Client: A phenylalanine sits amid the strands of this site on a Bacillus cupin domain-containing protein. What does a nanobody need to fit there?

Target: MIEDDGNYMTCPFIPFDNETKFEVYKMEIKSGGVHKSNPHYKGVKEYVFVSTGNIEIEIEDKVYRASSGEAVVFPGDVYHTYKNIGETTVSTFILFFYPNR

Starting nanobody: QVQLVESGGGLVQAGGSLRLSCAASGSLSDVFAMGWYRQAPGKQRELVAAIFILGVLIYADSVKGRFTLSRDNAKNTVYLQMNSLKPEDTAVYYCNVIKGRSYWGQGTQVTVSS

Predicted starting complex, target first:
């Protein structure tokens, strides 16, 4: 999956499985990239695991930061924004867990 | 709170194998992620392999099919079996565990000669 303008890219890594209730995407954001995400399916949890680089995740009025080897967990059914305020591309894996799907 | 002790690094010829071990000071049963990162000179530290929450195994594309990540919860130990090693695998390898926060080992040098 390719995002427009080329600064934000996602692609499937592990497809959704009805038994496990999760899917995994690889997400990359170039330096200075910002992606505003609409709320996902109700009840979903997002687990963002950083492989390389640094990411900032803005969730309503809170800001979370993570770098290589760190993770952020948050409710993905609220409005959220991914930002790369660093100088190199950030690469992450995002696990979406859908307990109600 | 979690201390990690790595072992198994060293010098090996291209095509050879090494097994890295990472012993943790506490239980690994409830971690968000555990695995291995590496950093070559002049490069950023990058993910090699991890066991992610819900048992998801993730491998960097460059090591898929050659490296195998495993764990022994009874020994609180994470292993990285590295086969078919290449000179570009040369790096310091770090064990990483995420449990509430991120914990890192001291690093173990892997050098693959051509």

Consultant: That is target F49, numbering each chain sequentially rather than by an antibody scheme. Every structure and outcome here is a computed prediction about the interface, not a measurement.

Client: In the nanobody, CDR2's L54 touches target F22 and L95, and CDR3's I98 touches target F49, G69 and E70. Would L54I+I98L bind less well than the starting design?

Consultant: Yes, far less well, by prediction. No reliable placement emerges, and neither replacement can be singled out.

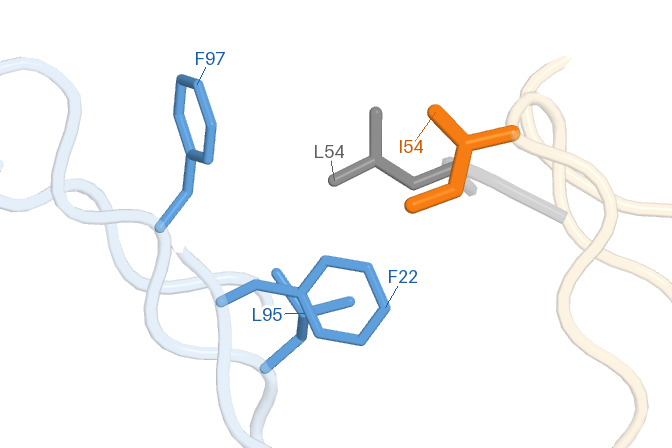
L54I overlaid on the earlier pose near F22, L95 and F97, with the old side chain gray, the new orange and target residues blue. Dashes in these pictures mark polar contacts in a single prediction; the text goes by what most predictions agree on, which may be fewer bonds.

Client: CDR2's I58 rests against target F13 and F93. Is weaker binding expected from I58Y?

Consultant: Yes, much weaker binding is predicted. The pose becomes uncertain; tyrosine may be too bulky beside those rings.

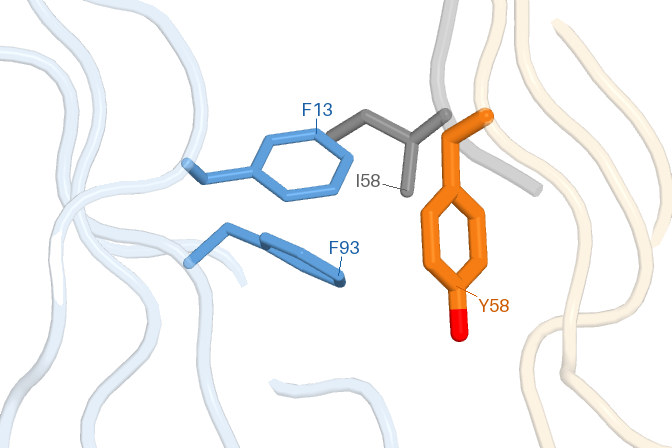
I58Y with target F13 and F93.

Client: Does I58V, at that same spot, make the binder stickier?

Consultant: Yes, it is predicted to be stickier. Valine keeps both contacts, and binder V56 gains target V24, perhaps because a smaller side chain lets the loop settle. This becomes the best design so far.

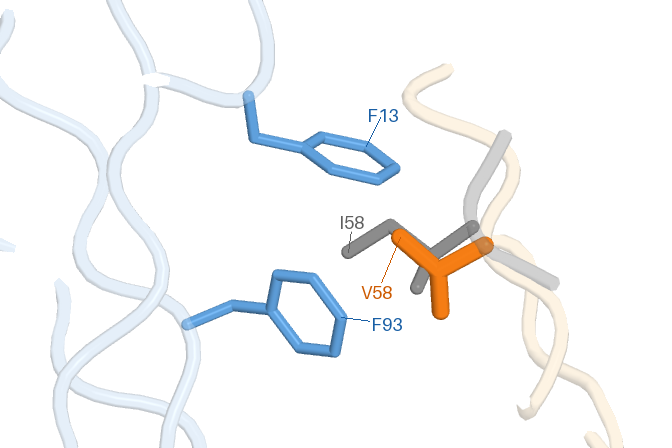
I58V with target F13 and F93.

Client: CDR1's F32 now touches target Y47, A71 and V73. Would F32I bind less well than the best design so far?

Consultant: No, it is predicted to bind far better. Isoleucine meets target Y47 and F49, while binder I98 gains target A71. A compact hydrophobic group seems to fit these rings better. F32I carries forward.

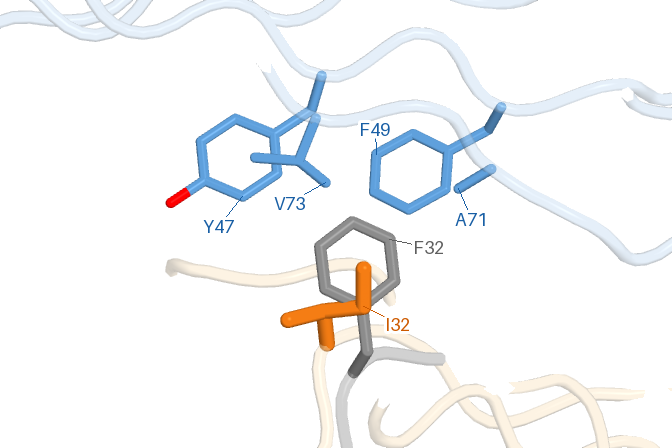
F32I with target Y47, F49, A71 and V73.

Client: With I32 against target Y47 and F49, is weaker binding predicted for I32E?

Consultant: Yes, far weaker binding is expected. Glutamate only grazes F49, and binder I98 loses target A71. A charge probably sits poorly on this greasy patch.

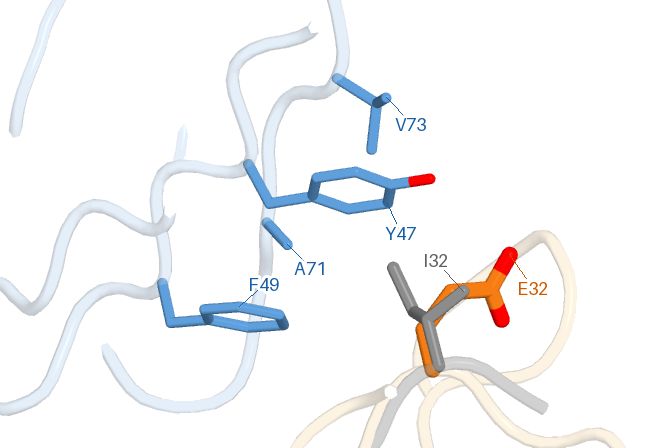
I32E with target Y47, F49, A71 and V73.

Client: CDR2's F52 contacts target F49 and F93, and CDR3's N96 hydrogen-bonds to the backbone of target G69. Does F52Y+N96Q make the binder stickier?

Consultant: No, much less sticky in the prediction, with no dependable pose. The added hydroxyl or the longer amide could be responsible.

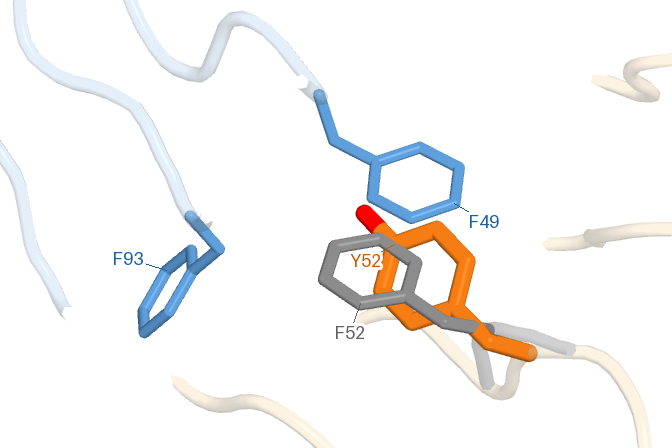
F52Y overlaid on the earlier pose near target F49 and F93.

Client: CDR1's A33 lies against target F49. Would A33L bind less well?

Consultant: Yes, far less well, as modelled. Leucine still touches F49, so the contacts don't explain it; crowding is one possibility.

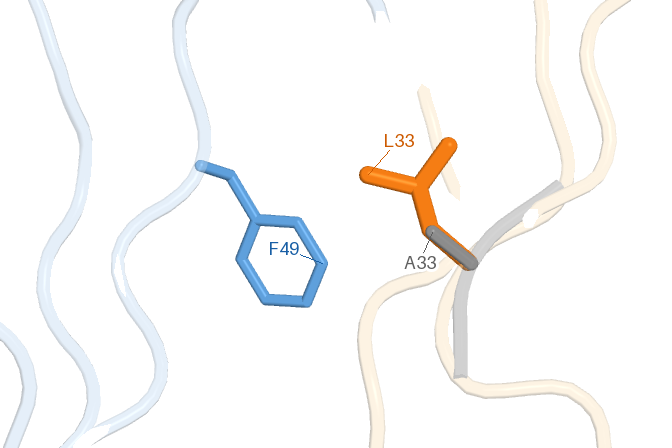
A33L with target F49.

Client: I98 now sits against target G69, E70 and A71. Is weaker binding expected from I98F?

Consultant: Yes, the prediction is much weaker binding. The binder cannot be placed with confidence, and the ring may be too large so close to the target's backbone.

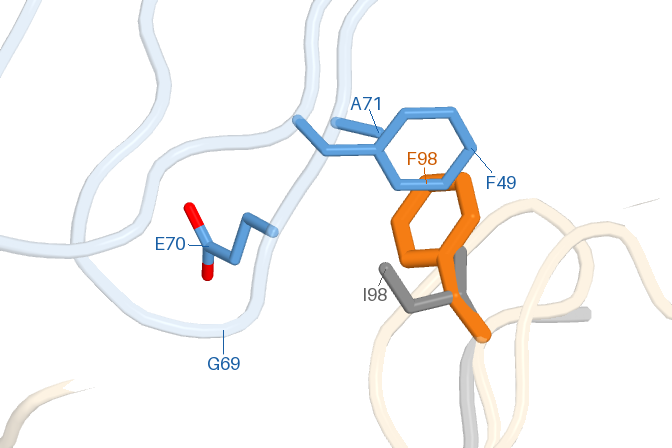
I98F with target F49, G69, E70 and A71.

Client: Does I98N, facing the same stretch, make it stickier?

Consultant: No, it is computed to be less sticky. Asparagine hydrogen-bonds to the backbone of target G69, but binder N96 loses its own bond there. Binder L54 and V56 also lose target L95 and I14, respectively. The design apparently trades one bond for another while giving up packing.

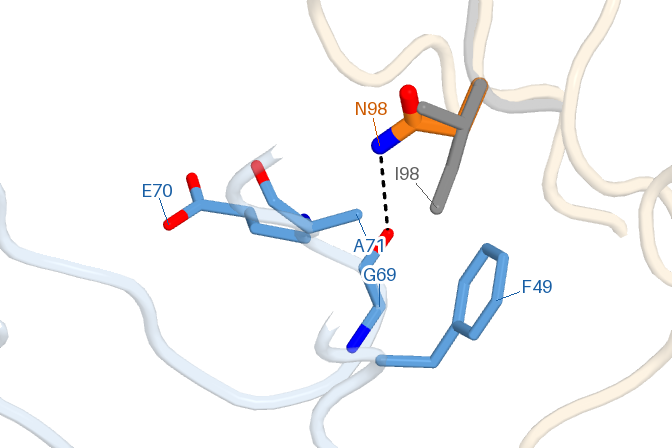
I98N with target F49, G69, E70 and A71.

Client: L54 now touches target F22, L95 and F97, while its CDR2 neighbour L57 only brushes target F13. Would L54R+L57Y bind less well?

Consultant: No, about as well, by prediction. Both positions keep their contacts, though binder I98 loses target A71. Arginine's long carbon stem may stand in for leucine. The pair is not kept.

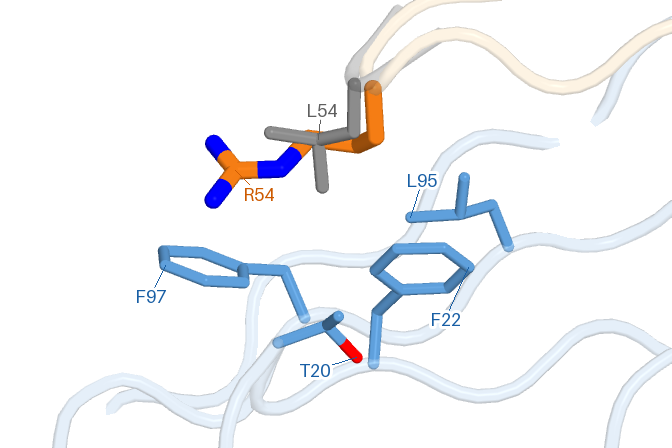
L54R with target T20, F22, L95 and F97.

Client: Returning to I98, against target G69, E70 and A71, is weaker binding predicted for I98A?

Consultant: Yes, far weaker binding is expected. Alanine touches target F49 and E70. Binder Y37 and L47 gain F49, but I32 trades it for A71, and binder R45 loses a backbone hydrogen bond to target T52. Alanine probably underfills the space, shifting the interface.

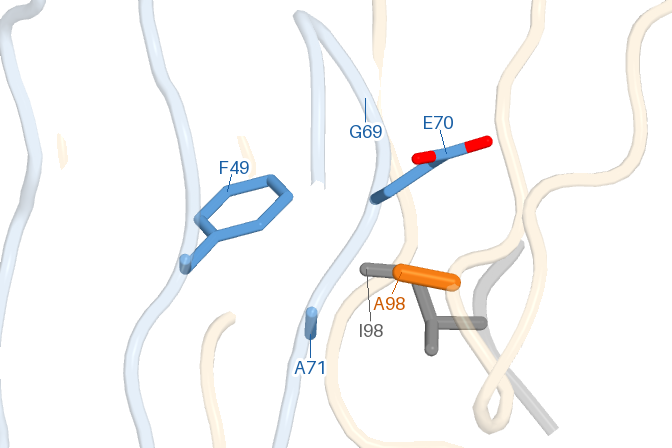
I98A with target F49, G69, E70 and A71.

Client: Does L54V, where leucine meets target F22, L95 and F97, make the binder stickier?

Consultant: No, about equally sticky in the model. Valine retains only F22, and binder Y37 loses its hydrogen bond to target V50. Binder I98 gains target F49, which may compensate. Leucine stays.

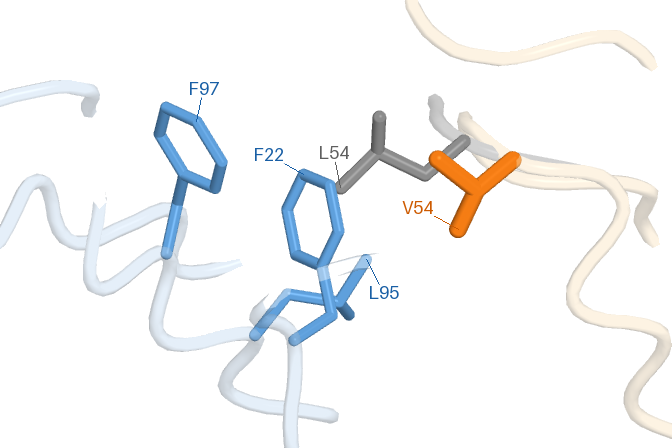
L54V with target F22, L95 and F97.

Client: F52 lies against target F49 and F93. Would F52Y alone bind less well?

Consultant: Yes, it is predicted to bind far less well, with no trustworthy pose. So this replacement does harm without N96Q, perhaps by pushing a hydroxyl into a tight, nonpolar space.

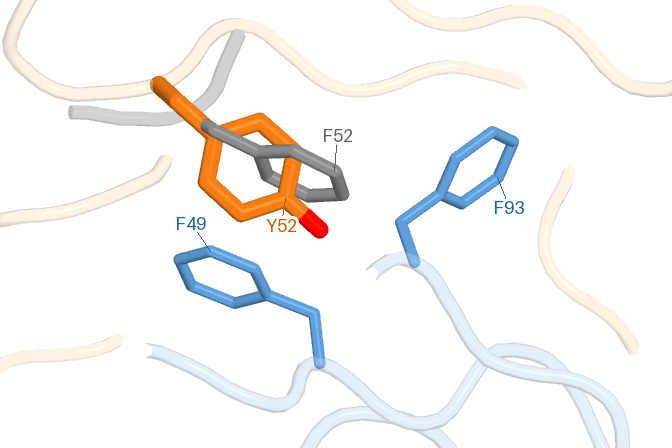
F52Y overlaid on the earlier pose near target F49 and F93.

Client: With F52 on those rings and L54 on target F22, L95 and F97, is weaker binding expected from F52L+L54F?

Consultant: No, better binding is predicted. L52 keeps only target F49, while F54 holds all of leucine's partners. Binder I53 gains target L95, and binder R45 hydrogen-bonds to target S68. Moving the ring along the loop may improve the fit, though neither replacement earns the credit alone. Both carry forward.

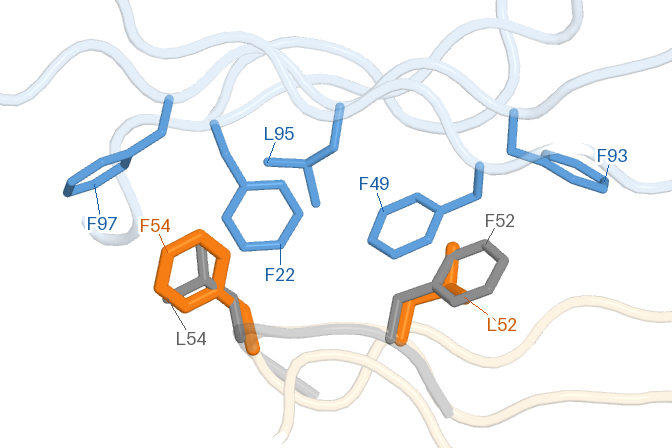
F52L+L54F with target F22, F49, F93, L95 and F97.

Client: I98 still touches target G69, E70 and A71. Does I98V make the binder stickier?

Consultant: No, the prediction is about equally sticky. Valine only skims G69 and A71, but its similar branched shape may suffice. Isoleucine stays.

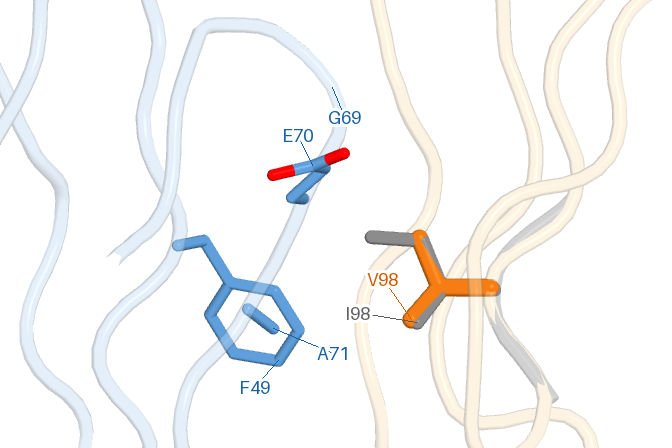
I98V with target F49, G69, E70 and A71.

Client: F54 nestles against target F22, L95 and F97. Would F54S bind less well?

Consultant: Yes, far less well, by prediction, and the placement becomes unreliable. Small, polar serine presumably leaves that hydrophobic patch uncovered.

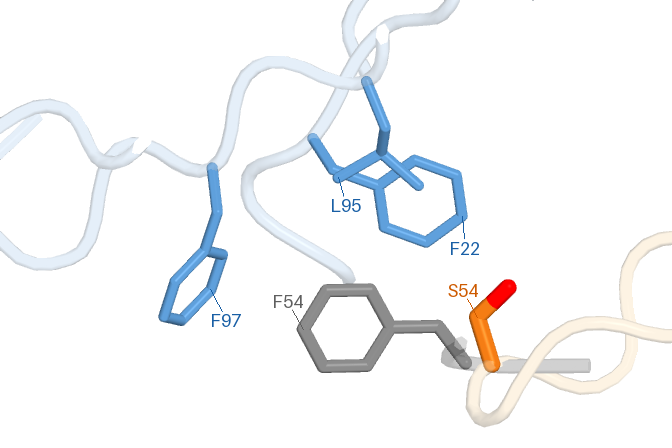
F54S overlaid on the earlier pose near target F22, L95 and F97.

Client: Which design is best overall?

Consultant: The one carrying F32I+F52L+L54F+I58V. It is predicted to bind far better than the start, with a confidently modelled interface.

Its sequence: QVQLVESGGGLVQAGGSLRLSCAASGSLSDVIAMGWYRQAPGKQRELVAAILIFGVLVYADSVKGRFTLSRDNAKNTVYLQMNSLKPEDTAVYYCNVIKGRSYWGQGTQVTVSS

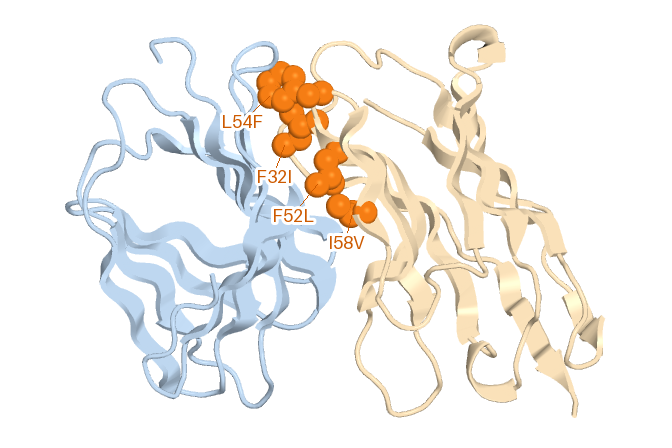
The final complex, with the target pale blue, the binder pale orange and side chains that differ from the start as orange spheres.

Client: So what does this target want from a binder?

Consultant: The predictions favor closely fitted hydrophobic side chains over its aromatic strands. Around target Y47 and F49, that means isoleucine at binder 32 and alanine at 33. Against target F22, L95 and F97, position 54 needs some nonpolar surface but tolerates several shapes, with phenylalanine there and leucine at 52 the best pairing seen. Valine suits 58, beside target F13 and F93, and isoleucine or valine suits 98, along target G69 to A71.

The best model also has hydrogen bonds from binder N96 and S102 to the backbone of target G69, from framework Y37, Q44 and R45 to target V50, T88 and S68, respectively, and a salt bridge from binder D61 to target K26, though none is tested in isolation. The predictions argue against glutamate at binder 32, leucine at 33, tyrosine at 52 or 58, serine at 54, and phenylalanine, alanine or asparagine at 98.